Q: The target is a type I restriction enzyme R protein N-terminal domain-containing protein from Desulfobacterales: MADEHHYVFGETEDFLTGEVLTDTHDERYRQKIARILVEEKGYAKEDVRPRLDLMAQAGENRRQLMVDFAVSVDGKTAMIIRYAPGSLITRHRPCIAAARLLEPYQVPFVVVTNGEDAQVLDVKTGKVIAEGLDSIPDKAALEELAGDAAFDPIDDKRREMESRIIYTYEAVGACNCDIC

The starting nanobody, numbered sequentially along its chain, is: QVQLVESGGGLVQPGGSLRLSCAASGSTLKVFFSGWYRQAPGKQRELVAHIVNEDFINYADSVKGRFTISRDNAKNTVYLQMNSLKPEDTAVYYCNEIRYDDDDDDDYDEEFEDSWGQGTQVTVSS

Here is the predicted structure of the unmutated complex.
């Protein structure tokens, strides 16, 4: 029997974009997170971009990963969010790598979440700076955090290494669901 | 400076076995990733087998069940045991290690050493 996270309920409308999406347990959590950002944390819908693709590469081996949300303040992506069911700790390093590769600059903050809990990480240090869904920064807090943060890009050599890191984590965590 | 030295390559008949070794020297950083890549003539380099965070081992589908990766931390050496070799396994095999400094709380920038070996030829002659 399929995992409950992969059960398909039909279709739903994306809160942020109006796009029709497959209604799954995981998508319901992503919609919950999107609503928290806009309805509780003060972001405008245009501050939050959903479903961003990032191609990870290790030699000829390629794998696409999805960043669930990119959150902008003052015209720059200051925070990315990755959702997946289960443990948060195993997602720290690949999510940090994603923050370093998504934009032409390093995105300074990452949220890893399973929809019930969250951890906020400082990309420069790799350390957890806050825990819980309620700790996801609101717009004013993120503006303050981003004002003190470095957005410096990493060079091409480091970029290639970060891409290998994402690839290797995604390869060992291959999805067993019918709709991934 | 970290140096990775591969050994164990050579010429072998189909069905044979080889054991590749990759010995690291010159680093005190903790191993984050150990892996073997290969590059066949006219092809791009591909990841064959790897260990991430000492806990996660993965293999390319083409070698699963025939190749085994392992690491001896006391010797700073990663191994690739290659059994049931096929002509398609002919390639230059490269060792890669990514290491990091996990003991420096004052270091805001994560320090990683991304090291590659020079490669060792494996030829499976039919």
């Amino acid at each position: 029997m399929a995992d409950e996270h992969h059960y398909v309920f039909g279709e739903t409308e994306d809160f942020l974009t109006g796009e029709v999406l497959t209604d799954t347990h995981d998508e319901r959590y992503r919609q919950k997170i999107a609503r928290i950002l806009v309805e509780e944390k003060g972001y405008a819908k245009e501050d939050v971009r959903p479903r961003l693709d990032l191609m990870a590469q290790a030699g000829e081996n390629r794998r696409q990963l999805m960043v669930d949300f990119a959150v902008s303040v003052d015209g720059k992506t200051a925070m990315i969010i990755r959702y997946a069911p289960g443990s948060l700790i195993t997602r720290h390093r690949p999510c940090i790598a994603a923050a370093r590769l998504l934009e032409p600059y390093q995105v300074p903050f990452v949220v890893v979440t399973n929809g019930e809990d969250a951890q906020v990480l400082d990309v420069k240090t790799g350390k957890v700076i806050a825990e819980g869904l309620d700790s996801i920064p609101d717009k004013a807090a993120l503006e303050e955090l981003a004002g003190d943060a470095a957005f410096d890009p990493i060079d091409d050599k480091r970029r290639e290494m970060e891409s290998r890191i994402i690839y290797t984590y995604e390869a060992v965590g291959a999805c067993n669901c019918d709709i991934c | 400076q970290v140096q990775l030295v591969e050994s164990g390559g050579g010429l072998v008949q189909p069905g044979g076995s080889l054991r590749l070794s990759c010995a690291a020297s010159g680093s005190t950083l903790k191993v984050f990733f150990s892996g073997w890549y290969r590059q066949a003539p006219g092809k791009q380099r591909e990841l064959v087998a790897h260990i991430v965070n000492e806990d996660f081992i993965n293999y390319a589908d083409s070698v699963k069940g025939r190749f085994t990766i392992s690491r001896d931390n006391a010797k700073n050496t990663v191994y690739l045991q290659m059994n049931s070799l096929k002509p398609e396994d002919t390639a230059v095999y490269y060792c890669n290690e990514i290491r990091y400094d996990d003991d420096d709380d004052d270091d805001y920038d994560e320090e990683f050493e991304d090291s590659w070996g020079q490669g060792t030829q494996v030829t499976v002659s039919s």

A: All structures and binding effects here are computed predictions, not measurements.

Q: True or false: p.His50Val, p.Ile98Glu and p.Asp109Asn together strengthen the nanobody's binding.

A: False; predicted binding is far weaker, with no reliable pose. In the baseline, CDR2 His50 rests against target Thr168 and Val172, while in CDR3, Ile98 covers target Met161 and Ile165, and Asp109 grazes target Lys124. A charge on that nonpolar patch may be costly, but no substitution is isolated.

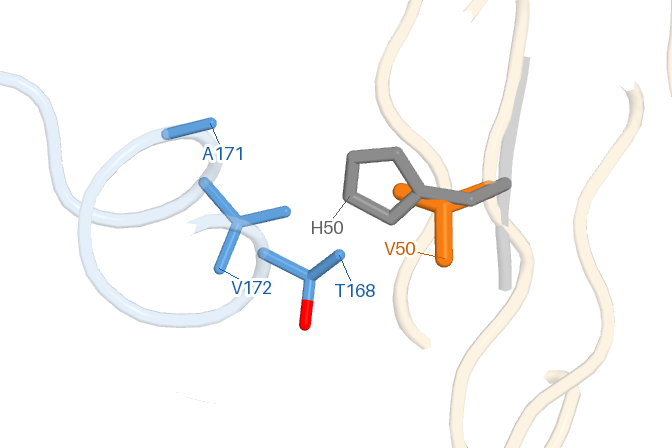
p.His50Val laid onto the baseline pose near Thr168, Ala171 and Val172, with the old side chain gray, the new one orange and target residues blue. In every panel, a dashed line is a polar contact in that particular model; a bond that most other predictions lack is treated as absent in the text.

Q: Should the design with p.Phe33Arg, p.Ile98Gln and p.Phe112Asp bind worse than the baseline?

A: Yes, far worse in the prediction, which finds no convincing pose. CDR1 Phe33 normally meets target Thr168, and CDR3 Phe112 meets target Arg93 and Met161. Making these and Ile98 polar probably removes too much hydrophobic contact.

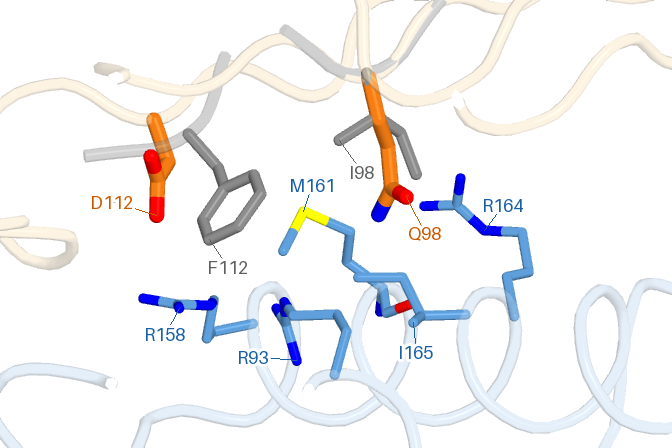
p.Phe112Asp and p.Ile98Gln laid onto the baseline pose near target Arg93, Met161 and Ile165.

Q: Are p.Asn96Asp, p.Asp105Asn and p.Asp109Ala, all in CDR3, favourable?

A: No, they are predicted to be unfavourable. Asn96 hydrogen-bonds to target Arg164, whereas aspartate only brushes it despite the complementary charge. Position 105 loses a faint contact with target Lys127, and position 109 trades one with target Lys124 for one with Arg158. Binder Glu110 also loses its salt bridge to target Arg93.

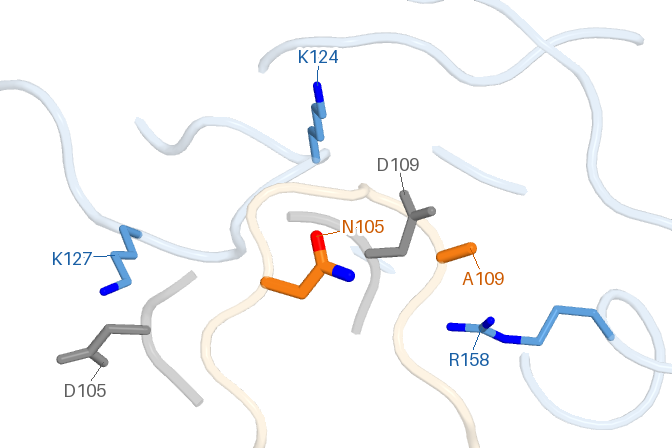
p.Asp109Ala and p.Asp105Asn with target Lys124, Lys127 and Arg158.

Q: What do p.Ile57Tyr, p.Asn58Thr and p.Asp114Thr do to binding?

A: They greatly impair predicted binding, leaving the pose uncertain. In the baseline's CDR2, Ile57 skims target Val172 and Asn58 lies against target Ala171 and Val172. CDR3 Asp114, though close to the target's acidic Glu160, contacts Met161 and forms a salt bridge with Arg164. Threonine cannot supply that charge, which may contribute.

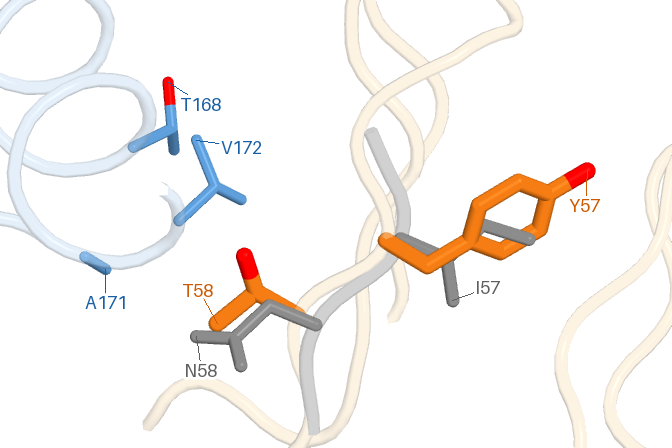
p.Asn58Thr and p.Ile57Tyr laid onto the baseline pose near target Thr168, Ala171 and Val172.

Q: Are p.Glu110Asp, p.Phe112Tyr and p.Asp114Gly tolerated without loss of affinity?

A: No, predicted affinity falls sharply and no dependable pose emerges. Binder Glu110 pairs with target Arg93 and Arg100, which a shorter acid may struggle to reach. Tyrosine preserves the ring at 112, but glycine removes the partner for target Arg164. The separate effects are unresolved.

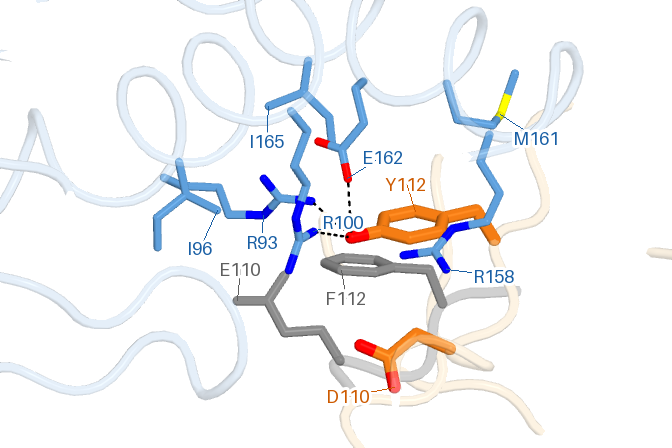
p.Phe112Tyr and p.Glu110Asp with target Arg93, Arg100 and Met161.

Q: True or false: p.Phe56Asp, p.Asn58Leu and p.Asp114Val strengthen binding.

A: False; modelled binding is much weaker, without a trustworthy pose. CDR2 Phe56 contacts target Val172, a poor partner for aspartate. Leucine removes the hydrogen-bonding amide at 58, and valine the salt-bridging acid at 114. Any of these could matter.

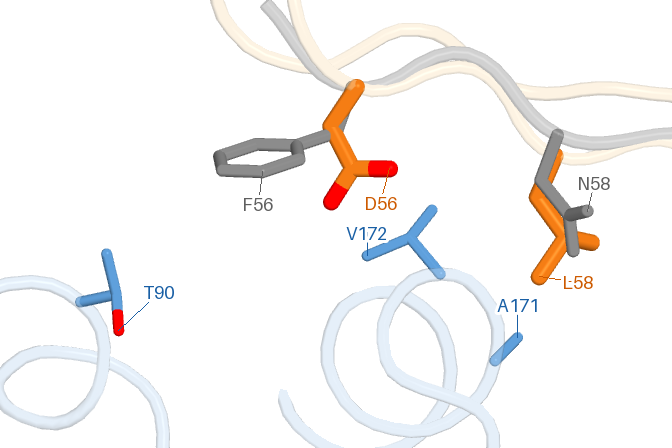
p.Phe56Asp and p.Asn58Leu laid onto the baseline pose near target Thr90, Ala171 and Val172.

Q: Should p.His50Asn, p.Ile57Leu and p.Phe112Trp make the nanobody bind worse?

A: No, it should bind about the same as the baseline. Asn50 gives up target Val172 but hydrogen-bonds to Thr168, Leu57 remains marginal, and Trp112 keeps the contacts with target Arg93 and Met161. Binder Glu110 loses its salt bridges while Asp109 gains one to target Arg100, so the changes may cancel.

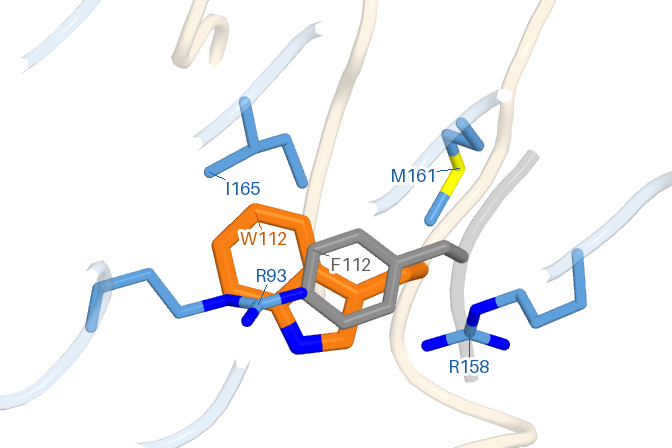
p.Phe112Trp with target Arg93, Arg158, Met161 and Ile165.

Q: Is combining p.Ile98Tyr with p.Phe112Gln favourable?

A: No, the prediction is unfavourable. Both new side chains hydrogen-bond to target Arg93, and Tyr98 still covers target Met161 and Ile165. However, Gln112 loses the ring's packing against target Arg93 and Met161, and binder Asn58 leaves target Val172. The new bonds apparently do not compensate.

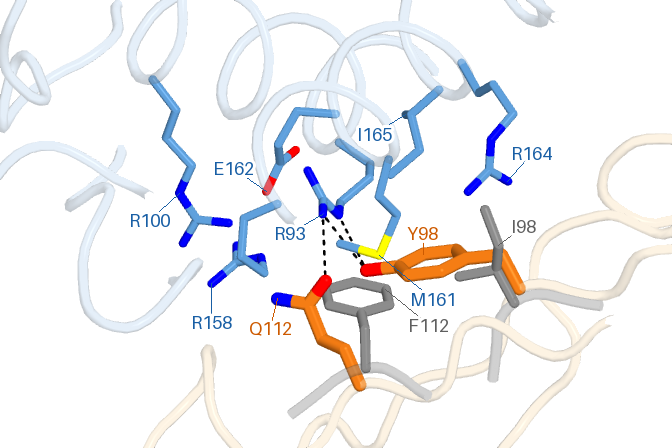
p.Phe112Gln and p.Ile98Tyr with target Arg93, Met161 and Ile165.

Q: How do p.His50Arg, p.Asn58Arg and p.Asp114Glu affect binding?

A: They severely impair predicted binding, and the pose cannot be trusted. Long, charged arginines may fit poorly against the uncharged target surface of Thr168, Ala171 and Val172. Glu114 keeps the charge that pairs with target Arg164 but changes its reach.

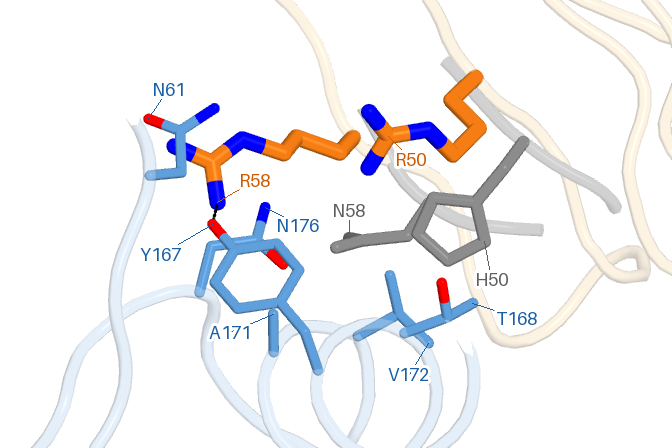
p.Asn58Arg and p.His50Arg with target Tyr167, Thr168, Ala171 and Val172.

Q: Are p.Phe32Arg, p.Val52Ser and p.Phe56Val tolerated?

A: Yes, and predicted affinity even improves, making this the new baseline. CDR1 Phe32 lies against target Arg93, Ile165 and Tyr169, whereas Arg32 makes no lasting contact. The pose shifts, and binder Phe33 moves from target Thr168 onto Ile165 and Tyr169. In CDR2, Ser52 retains contact with target Tyr169, and Val56 moves there from Val172. The smaller side chains may let the nanobody settle better, though no single substitution can be credited.

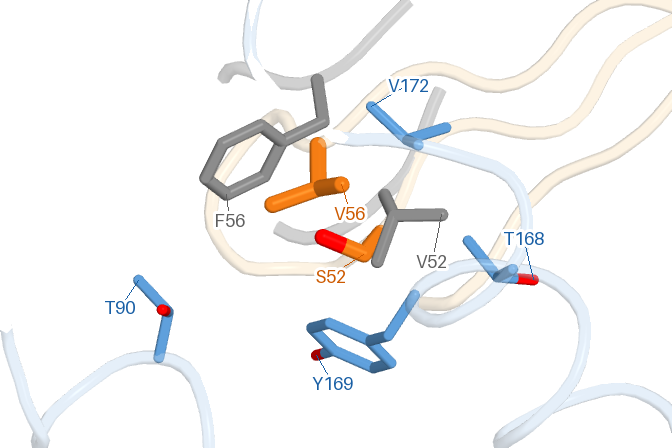
p.Phe56Val and p.Val52Ser with target Thr168, Tyr169 and Val172.

Q: True or false: adding p.Ile98Trp, p.Tyr100Glu and p.Tyr108Asp in CDR3 strengthens binding.

A: False; computed binding gets far weaker. In the new baseline, Tyr108 lies against target Ile96, Thr125 and Gly126, with a backbone hydrogen bond to Lys124. Asp108 holds none of these. Trp98 keeps target Ile165 but loses Met161, and Glu100 turns a hydrogen bond to target Arg93 into a salt bridge. The pose shifts, breaking hydrogen bonds from framework Arg45 and Leu47 to target Glu60 and Asn61.

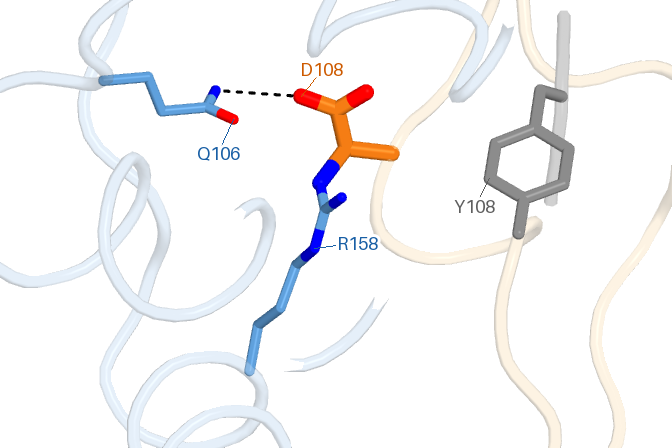
p.Tyr108Asp, with the baseline binder laid onto the new pose, near target Gln106 and Arg158.

Q: Should a design with p.Tyr100Glu and p.Tyr108Arg bind worse than the baseline?

A: Yes, it is expected to bind far worse. Arg108 abandons the tyrosine's contacts and merely grazes target Arg158. Glu100 forms salt bridges with target Arg93 and Arg158, close to the acidic Glu162, while binder Asp109 loses those same partners as the pose shifts. The new acid seems only to displace an existing one.

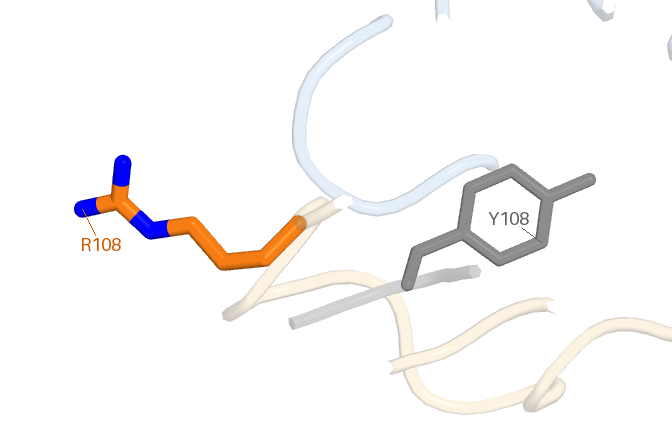
p.Tyr108Arg, with the baseline binder laid onto the new pose and no target residue close enough to draw.

Q: Are p.Ile57Ser and p.Tyr108Gly favourable?

A: No, they are modelled as unfavourable. Ser57 loses a faint contact with target Val172, and Gly108 only skims target Lys124 and Thr125. The pose shifts, drawing binder Phe33 off target Ile165 and breaking His50's hydrogen bond to target Thr168. Since Ile57 contributes little contact, the missing ring is the likelier cause.

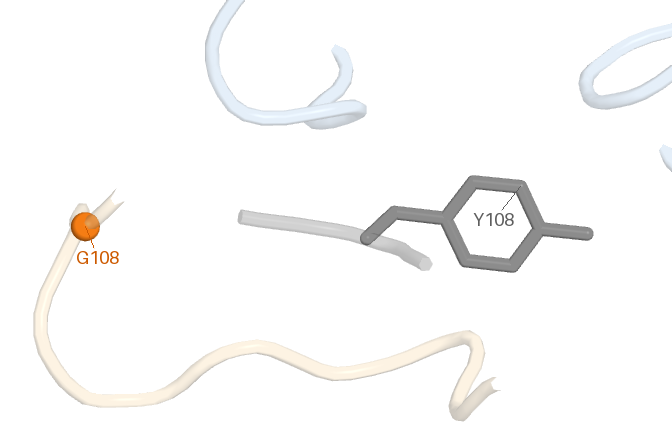
p.Tyr108Gly, with the baseline binder laid onto the new pose and no target residue close enough to draw.

Q: What do p.Ser52Ala and p.Phe112Tyr do to binding?

A: They enhance predicted binding, and this design becomes the baseline. Ala52 touches target Tyr169 more lightly than serine does, while Tyr112 keeps the ring against target Arg158 and Met161. Binder Asp114 gains contact with target Met161, and framework Trp116 with Arg164, but binder Glu54 and Tyr108 lose hydrogen bonds to target Tyr169 and Lys124, respectively. These exchanges do not clearly explain the gain. The earlier setback involving p.Phe112Tyr may reflect its accompanying substitutions or the different baseline.

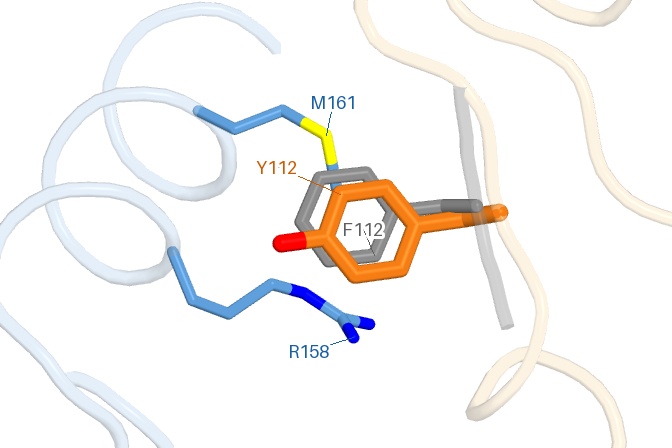
p.Phe112Tyr with target Arg158 and Met161.

Q: Are p.Phe33Leu, p.Tyr108Val and p.Tyr112Phe tolerated without loss of affinity?

A: No, much predicted affinity is lost. Leu33 keeps target Ile165 and Thr168 but exchanges Tyr169 for Arg164. Val108 leaves target Thr125 and Gly126 for Arg100, Gln106 and Arg158, and binder Asp107 loses its salt bridge to target Lys124. Phe112 retains its predecessor's contacts, so the lost rings at 33 and 108 seem more likely responsible.

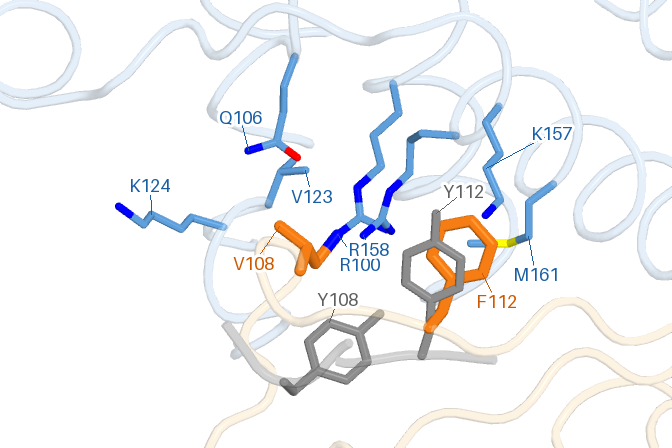
p.Tyr108Val and p.Tyr112Phe, with the baseline binder laid onto the new pose, near target Arg100, Gln106, Arg158 and Met161.

Q: True or false: p.Tyr100Gln with p.Tyr108Gln strengthens binding.

A: False; predicted binding is far weaker. Gln100 preserves the hydrogen bond to target Arg93, but Gln108 lets go of target Thr125 and Gly126. The pose shifts, and binder Asp109 loses its salt bridges to target Arg93 and Arg158. Tyr108 may help hold this loop in place.

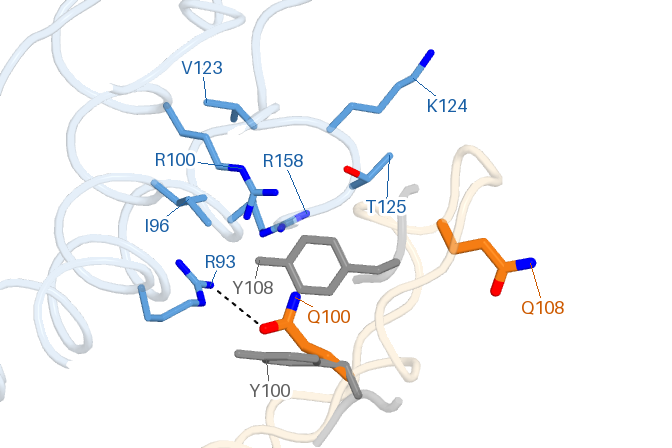
p.Tyr108Gln and p.Tyr100Gln with target Arg93, Lys124, Thr125 and Arg158.

Q: Which design is best overall?

A: The one carrying p.Phe32Arg, p.Val52Ala, p.Phe56Val and p.Phe112Tyr, predicted to bind far better than the start, with a confidently modelled interface.

Its sequence is: QVQLVESGGGLVQPGGSLRLSCAASGSTLKVRFSGWYRQAPGKQRELVAHIANEDVINYADSVKGRFTISRDNAKNTVYLQMNSLKPEDTAVYYCNEIRYDDDDDDDYDEEYEDSWGQGTQVTVSS

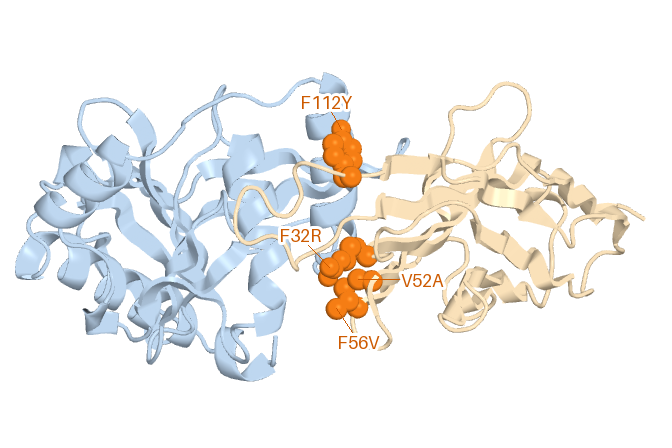
The final complex, with the target pale blue, the binder pale orange and side chains that differ from the start as orange spheres.

Q: What does this target want from a binder?

A: The predictions favor hydrophobic cover for the target helix spanning Met161 to Tyr169: binder Phe33 on Ile165, Thr168 and Tyr169, Ile98 on Met161 and Ile165, and an aromatic residue at 112 on Arg158 and Met161. Small side chains at binder positions 52 and 56 suit the area near target Tyr169, while His50 and Asn58 hydrogen-bond to target Thr168 and the Tyr167 backbone.

They also favor well-placed acids and polar groups. Binder Asp109 meets target Arg93, Arg100 and Arg158, Asp107 meets Lys124, Tyr100 bonds to Arg93, and Asp114 and Asn96 hold Arg164. Binder Tyr108 rests on target Thr125 and Gly126, and framework Arg45 and Leu47 hydrogen-bond to target Glu60 and Asn61.

Avoid replacing binder Tyr108, Ile98 or Asp114, swapping the ring at 112 for a small polar group, or adding acids merely because target arginines are near. Every such design fares worse in the predictions, although each carries several substitutions, so the individual roles remain inferences.